The surface that the nanobody covered on its target, an NTF2 fold domain-containing protein from Mucilaginibacter, spanned an N-terminal helix, neighbouring strands and a loop rich in large side chains. It offered both nonpolar patches and exposed backbone groups.

Target sequence: MPANEVKAYVTAGLNGQKQYPRKYPVSPIKITDEKSFVKAAEAALFPVYGEKKIKAERPYTVGNADCYWLMTGHLWSDLGGVFYIMINAKTGQVIYLTHGK

Starting nanobody: DVQLVESGGGLVQAGGSLRLSCAASGFTFPILQSYWGRQAPGKGREWVSGISFNSRVIAYASSVKGRFTISRDNAKNTLYLQMNNLKPEDTALYYCVKLVLEFNEDTGEYELVLYWGQGTQVTVSS

Computed backbone of the complex, before any changes:
């Protein structure tokens, strides 16, 4: 995956947090690879949106640039939305977390 | 200004092929996903095929799997749908959709926003 595409998503997220800071949790799960990131992301998403809802948005799309990891669900229709999450793996800090509609 | 322009539709005999294009411009935020939808006369909208921003997730509706291929050229900001072995039941208005994560400066919230093209007509004669 081209690093500059992922960096564009990272830049957008960091700019949003700079302009409108939000309190997001710090992941207790150490992120060292894609598998551990998916585990950390699900752990952050499930309490907020529900496990069944998040799993219904599989297959997930994962991106990584430097210490930043991002994940989004798959949109199966024009009804409802998908989740989006970004985590700084160096600190465990969730940078932003949202779900459409 | 955001623009999605579909092209490549037309009239084709059953068994034939068409290639649809969706040219995108004016997006200031990254596109998370793109998909093709279709709507036949008197029917609801049907999701046809989608592709993630990194092309690692590609999916097809069961009705088109094996016959249709989604692809894209990020340098040209263009999404494609190659349609082979077309059937009369594939007759529909085909439209591209893009899912964008946008920051709303008025609310301070990220929003997942859908952008739609006008569509291109595909008509498959028997």
């Amino acid at each position: 995956m081209p690093a500059n595409e992922v960096k564009a998503y990272v830049t957008a997220g960091l700019n949003g947090q700079k302009q409108y800071p939000r309190k997001y949790p710090v992941s207790p799960i150490k992120i060292t690879d894609e598998k551990s990131f998916v585990k950390a992301a699900e752990a952050a998403l499930f309490p907020v949106y529900g496990e069944k809802k998040i799993k219904a948005e599989r297959p997930y799309t994962v991106g990584n640039a430097d210490c930043y990891w991002l994940m989004t669900g798959h949109l199966w229709s024009d009804l409802g939305g998908v989740f989006y999450i970004m985590i700084n793996a160096k600190t465990g800090q969730v940078i932003y977390l949202t779900h459409g509609k | 200004d955001v623009q999605l322009v579909e092209s490549g539709g037309g009239l084709v005999q059953a068994g034939g092929s068409l290639r649809l294009s969706c040219a995108a411009s004016g997006f200031t935020f990254p596109i998370l996903q793109s998909y093709w939808g279709r709507q036949a006369p008197g029917k609801g909208r049907e999701w046809v095929s989608g592709i993630s921003f990194n092309s690692r997730v590609i999916a097809y509706a069961s009705s088109v799997k094996g016959r249709f291929t989604i692809s894209r050229d990020n340098a040209k900001n263009t999404l494609y749908l190659q349609m082979n072995n077309l059937k009369p039941e594939d007759t529909a208005l085909y439209y591209c959709v893009k899912l964008v994560l946008e920051f709303n400066e008025d609310t301070g919230e990220y929003e997942l926003v859908l952008y739609w093209g006008q569509g291109t007509q595909v008509t498959v004669s028997s």

Numbering runs sequentially along each chain, not by an antibody scheme. All structures and binding outcomes here were computer predictions, not measurements. Each round made substitutions in the nanobody and was compared with the parent, the best design up to that point.

## Round 1: Y110T

Y110T, in CDR3, left predicted affinity essentially unchanged. The tyrosine had lain against target A12, G13, G16 and Y96. Threonine lost the glycines but kept the other contacts and added a backbone hydrogen bond to Y96, which may have compensated. The starting design remained the parent.

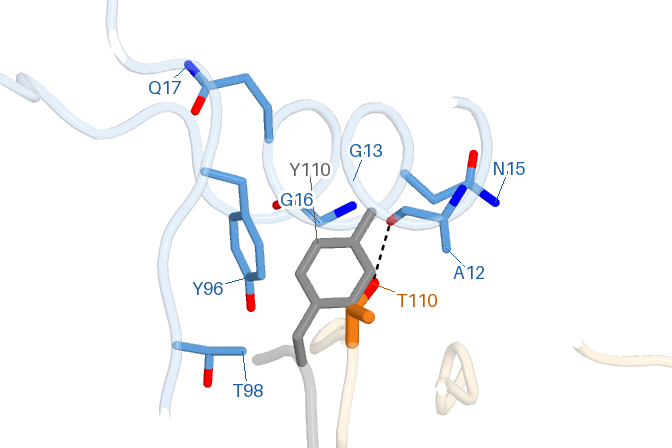
Y110T near target A12, G16 and Y96, with the old side chain gray, the new one orange and target residues blue. Only one of the repeated predictions is pictured each time, with dashes for its possible hydrogen bonds; the text counts only contacts that most of the models share.

## Round 2: F53Y

F53Y, in CDR2, was predicted to bind about as well as the parent. Tyrosine gave up phenylalanine's contacts with target Y9 and L70, while reaching P2 and hydrogen bonding to the backbone of M1 and V62. Polar gains apparently offset lost packing, and the substitution was not kept.

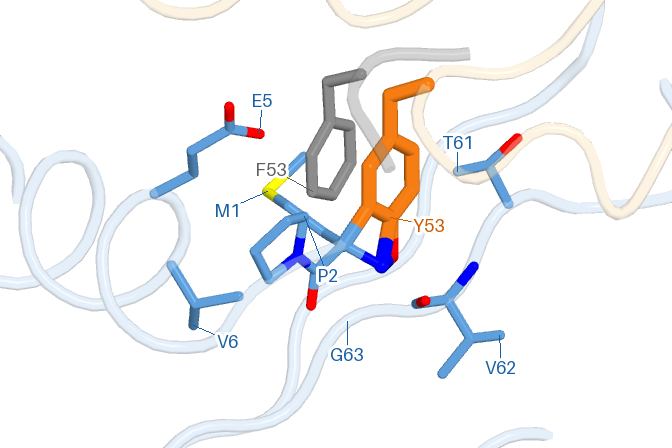
F53Y near target M1, P2, T61 and V62.

## Round 3: Q33E, E105S

Q33E in CDR1 and E105S in CDR3 were together predicted to diminish binding sharply. No reliable bound arrangement emerged. In the parent, Q33 hydrogen bonded to the backbone of target G73 and L75, and the backbone of E105 to target Y20. Glutamate lacks glutamine's side-chain donor, a plausible liability, though neither substitution was tested alone.

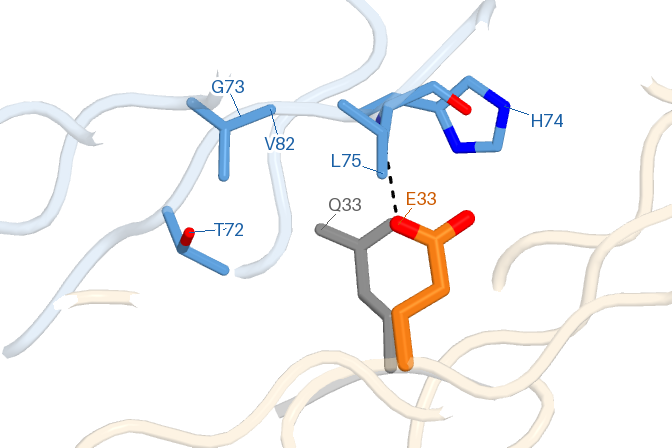
Q33E near target G73, H74 and L75.

## Round 4: Q33F

With Q33F, predicted affinity decreased. Phenylalanine rested against target H74 and L75 but could not reproduce the hydrogen bonds to that loop's backbone. Nonpolar contact seemed a poor replacement for the amide.

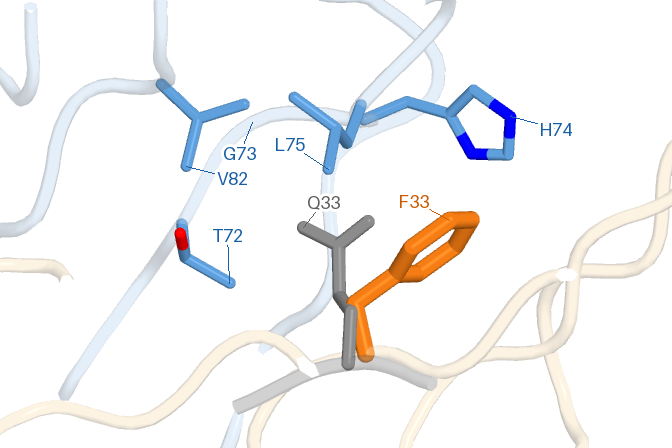
Q33F near target G73, H74 and L75.

## Round 5: Y110F, L112T

The CDR3 pair Y110F and L112T was predicted to boost binding. F110 lost tyrosine's hydrogen bonds to the target helix but stayed against A12, G16 and Y96, and its backbone bonded to Y96 and T98. Where leucine had only rested on target V82, H99 and G100, T112 hydrogen bonded to the backbone of V82 and G100. These bonds may have anchored CDR3 better, although the credit could not be divided. This design became the parent.

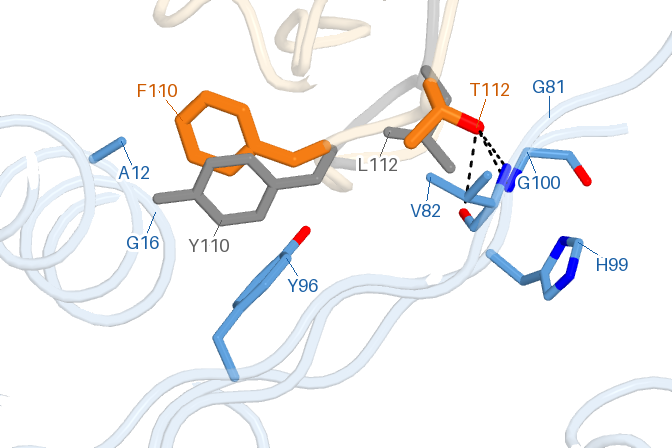
Y110F and L112T near target A12, G16, V82, Y96 and G100.

## Round 6: E105P

E105P was predicted to bind worse. Glutamate had only grazed target Y20, and proline similarly brushed Q19 and Y20, so the contacts did not explain the loss. Proline may have constrained CDR3 unfavorably.

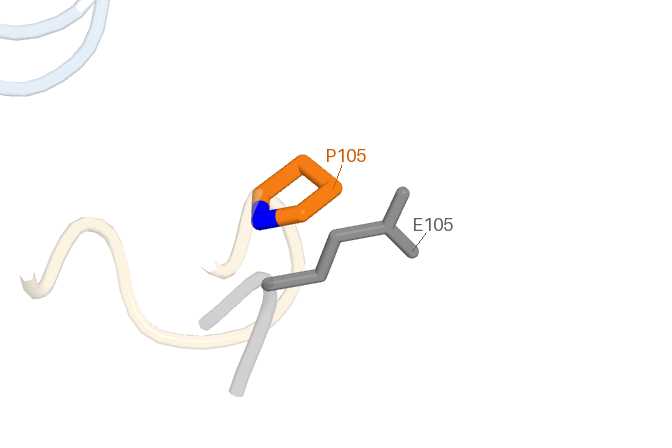
E105P, with the old binder laid onto the new pose and no target residue close enough to draw.

## Round 7: R56I, L99M, G108P, F110G

Predicted affinity decreased steeply with R56I in CDR2 and L99M, G108P and F110G in CDR3. The complex could not be modelled with confidence. In the parent, R56 touched target M1, L99 met L75 and V82, and G108 made a backbone hydrogen bond to R22. Glycine at 110 removed the ring from the target helix, and proline at 108 restricted a flexible backbone, but no single cause could be isolated.

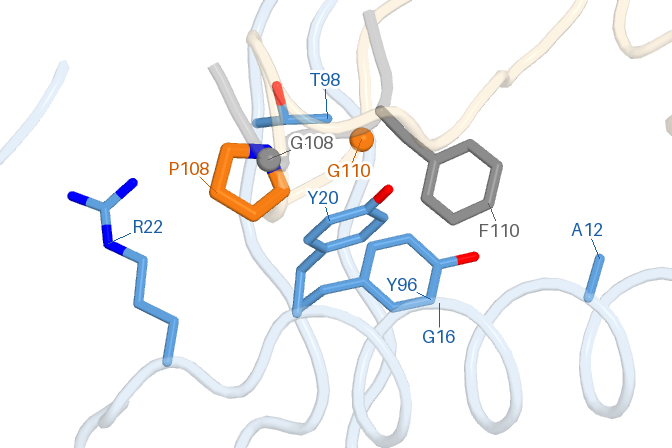
F110G and G108P near target A12, G16, R22 and Y96.

## Round 8: V57T

V57T, in CDR2, was predicted to diminish binding. Valine had nestled against target P59 and T61. The similarly shaped threonine kept P59 and exchanged the T61 packing for a hydrogen bond, which perhaps did not repay the cost of stripping water from its hydroxyl.

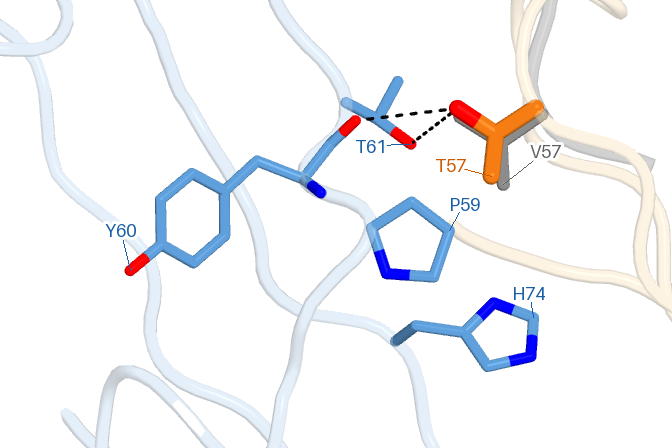
V57T near target P59 and T61.

## Round 9: F29S

The CDR1 variant F29S was predicted to bind worse. Neither residue touched the target consistently, yet the pose shifted, breaking hydrogen bonds from binder I31 to target Y9 and from binder Y35 to target S77. The effect was probably indirect, through the shape of CDR1.

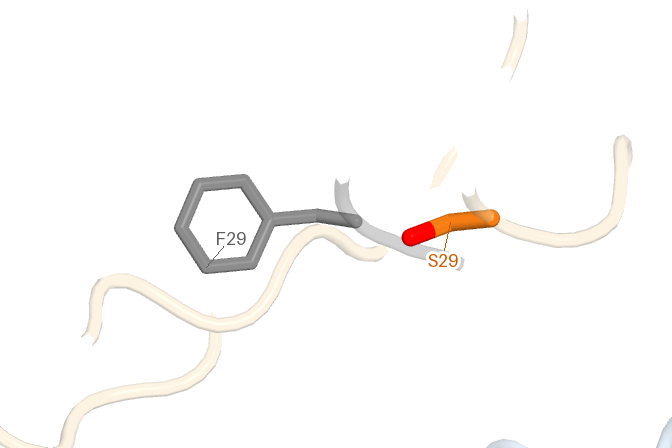
F29S, with no target residue close enough to draw.

## Round 10: P30F

P30F, also in CDR1, decreased predicted affinity. Proline had sat against target Y9 and A12, whereas phenylalanine kept Y9 and spread toward M1, P2 and E5. Binder L32 lost Y9, and binder R72 lost its salt bridge to target E5, suggesting that the larger ring disturbed neighbouring contacts.

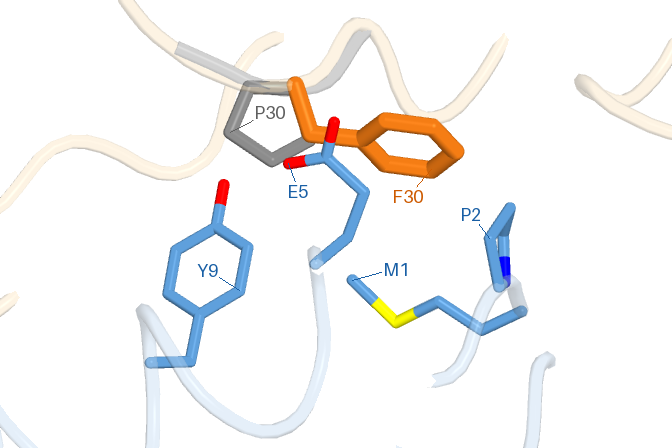
P30F near target M1, P2, E5 and Y9, with the old binder laid onto the new pose.

## Round 11: F29S, F53W, A59T, G108Y

Combining F29S, F53W, A59T and G108Y was predicted to boost binding. W53 retained target Y9, T61 and L70 and extended to V6 and G63, appearing to fill this largely nonpolar site more fully. In CDR2, T59 kept alanine's contact with target W76, reached target P59 and hydrogen bonded to H74. Y108 lay against target Y20, where glycine had offered a backbone bond to R22.

S29 still made no steady contact. Since F29S alone had been unfavorable in round 9, the gain probably came from among the others. All four were carried into the new parent.

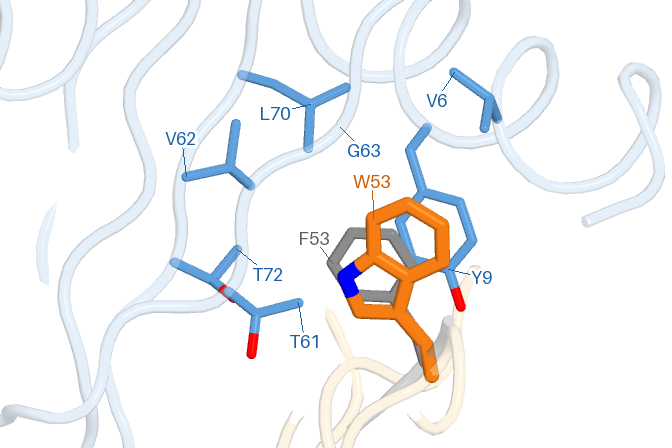
F53W near target V6, Y9, T61, G63 and L70.

## Round 12: F103N

With F103N in CDR3, predicted affinity increased. Phenylalanine had simply leaned on target Q19, whereas asparagine hydrogen bonded to Q19 and Y20 and also sat against Y20. A small amide seemed to match these polar groups better. Binder F110 also gained Y20 while losing A12. This design became the parent.

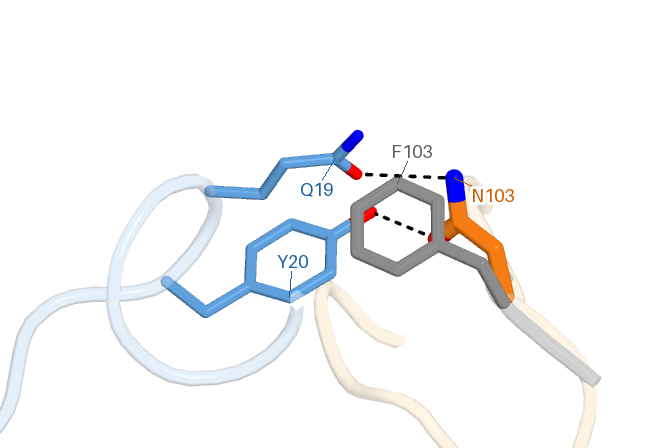
F103N near target Q19 and Y20.

## Round 13: I31M, L32Y, Q33H, F110Y

I31M, L32Y and Q33H in CDR1, with F110Y, were predicted to bind far worse. M31 and Y32 only skimmed target Y9, losing a backbone hydrogen bond and close packing, respectively. H33 left target H74 and L75 for T61 and T72. Y110 kept the backbone bonds to target Y96 and T98, so disruption of CDR1 was the likelier, though unproven, cause.

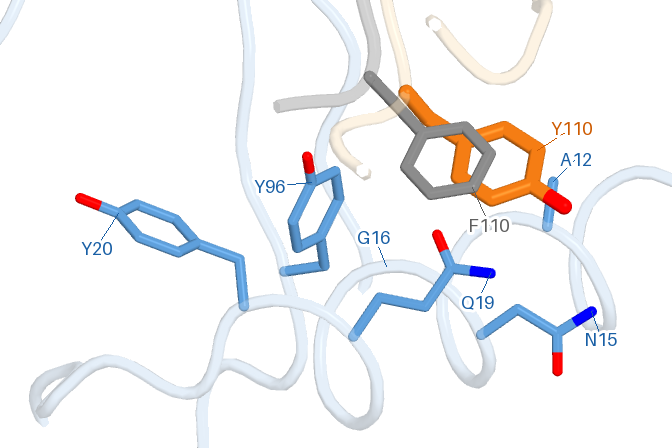
F110Y near target A12, N15, G16 and Y96.

## Round 14: Y35L, L114W

Y35L in CDR1 and L114W in CDR3 were predicted to diminish binding greatly. Leucine could not make tyrosine's hydrogen bond to the backbone of target S77, and W114 kept target L75 but lost L79. The salt bridge from framework R45 to target D78 also disappeared. Either substitution could have loosened the hold on this loop.

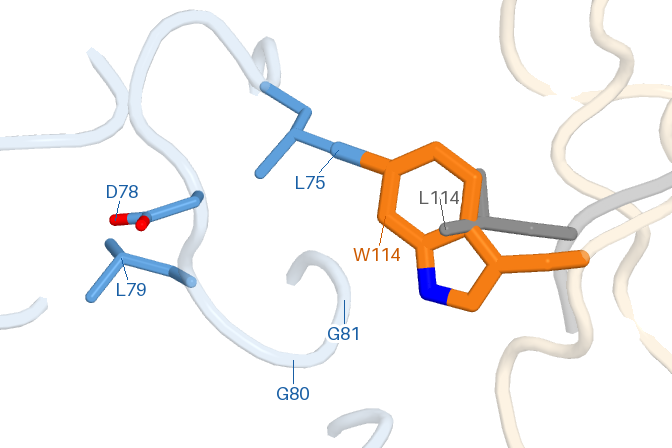
L114W near target L75, D78 and L79.

## Round 15: L99F, E109V

The CDR3 pair L99F and E109V brought a large decrease in predicted affinity. F99 touched target L75 but no longer V82. Valine at 109 removed a salt bridge to target K101 and made only marginal contacts. Poorer fit and lost charge pairing may both have contributed.

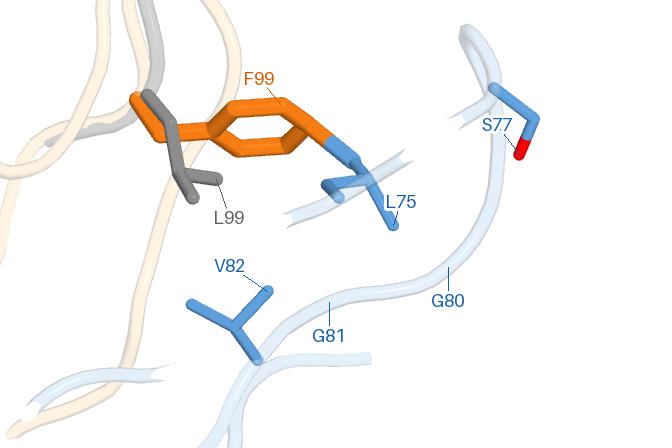
L99F near target L75 and V82.

## Round 16: L114I

L114I was predicted to bind worse. Isoleucine preserved the contacts with target L75 and L79 and added D78, so no lost contact accounted for the result. Branching closer to the backbone may have fitted less comfortably.

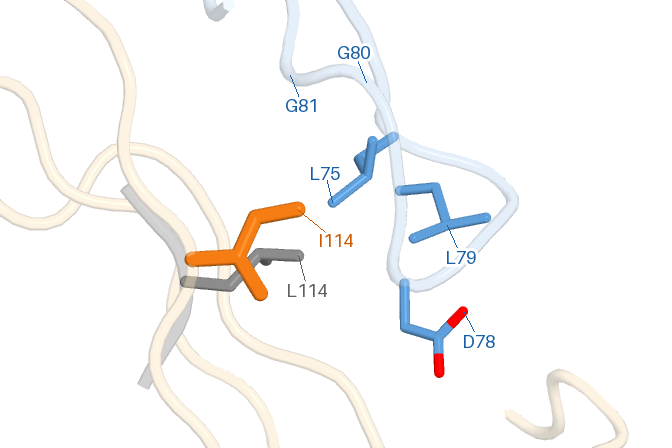
L114I near target L75, D78 and L79.

## Round 17: I31V, L32F, L101I, N103E

Together, I31V, L32F, L101I and N103E were predicted to diminish binding severely. The pose shifted. F32 added target M1, L70 and Y84, and I101 in CDR3 added Y9, but V31 lost its bond to Y9 and E103 lost those to Q19 and Y20. Binder Q33 also left target H74 and L75. The extra packing apparently could not replace these anchors.

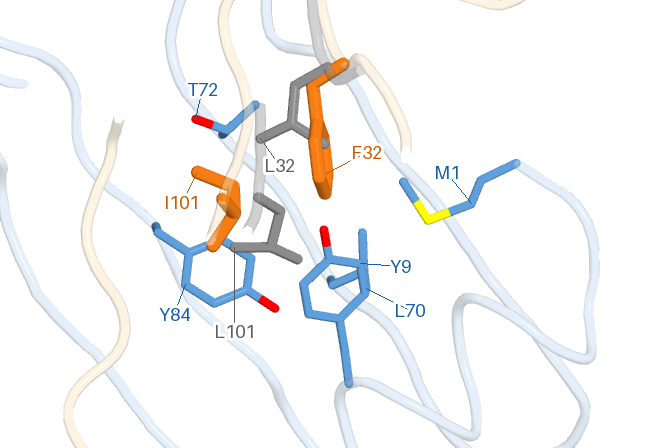
L32F and L101I near target Y9, L70, T72 and Y84, with the old binder laid onto the new pose.

## Round 18: Y35V, R56W, N104F, E105W

The variant with Y35V, R56W, N104F and E105W was predicted to bind much worse. V35 lost the hydrogen bond to target S77, and W56 lost the salt bridge to E34. In CDR3, F104 found no stable partner, while W105 settled against target Q19 and Y20. That gain seemed too small to offset the polar losses.

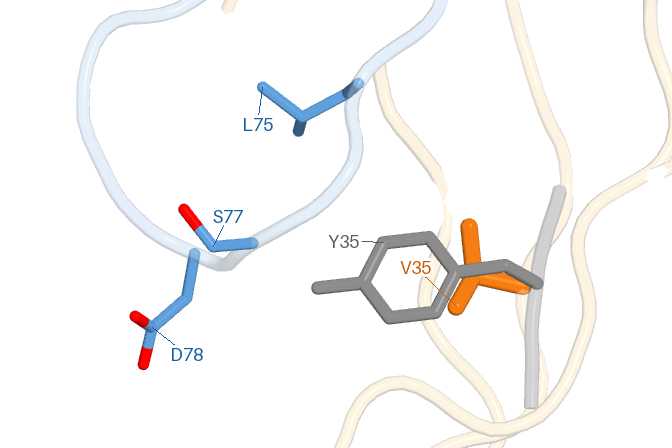
Y35V near target L75, S77 and D78.

## What the predictions favored

The best design came from round 12 and carried F29S, F53W, A59T, F103N, G108Y, Y110F and L112T. It was predicted to bind far better than the starting nanobody, with a confidently modelled interface.

Final nanobody: DVQLVESGGGLVQAGGSLRLSCAASGFTSPILQSYWGRQAPGKGREWVSGISWNSRVITYASSVKGRFTISRDNAKNTLYLQMNNLKPEDTALYYCVKLVLENNEDTYEFETVLYWGQGTQVTVSS

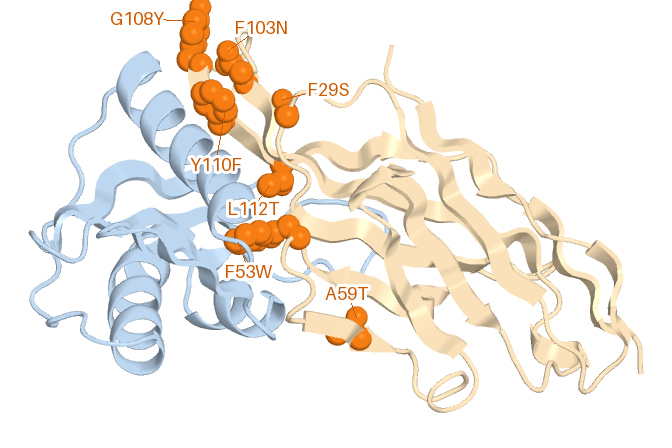
The final complex, with the target pale blue, the binder pale orange and side chains that differ from the start as orange spheres.

The predictions favored a large aromatic at binder position 53, against target V6, Y9 and L70, and rings at 108 and 110, beside target Y20 and the helix. Small polar side chains suited sites with hydrogen-bond partners: N103 at target Q19 and Y20, T59 at H74, and T112 at the backbone of V82 and G100. Of these gains, only N103 was demonstrated on its own.

The target loop from H74 to L79 was best held by binder Q33, Y35, R45, W47, L99 and L114, combining hydrogen bonds, a salt bridge and nonpolar packing. Binder P30, I31 and L32 cradled target Y9, and V57 provided a nonpolar face for target P59 and T61.

The predictions argued against replacing the amide at 33, adding bulk at 30, making 57 polar, placing proline at 105 or exchanging leucine at 114. Designs that removed Y35 or the salt bridges from R56 and E109 also fared poorly, though always with other substitutions present. Additional contacts were no guarantee of better predicted binding, particularly when established hydrogen bonds were lost.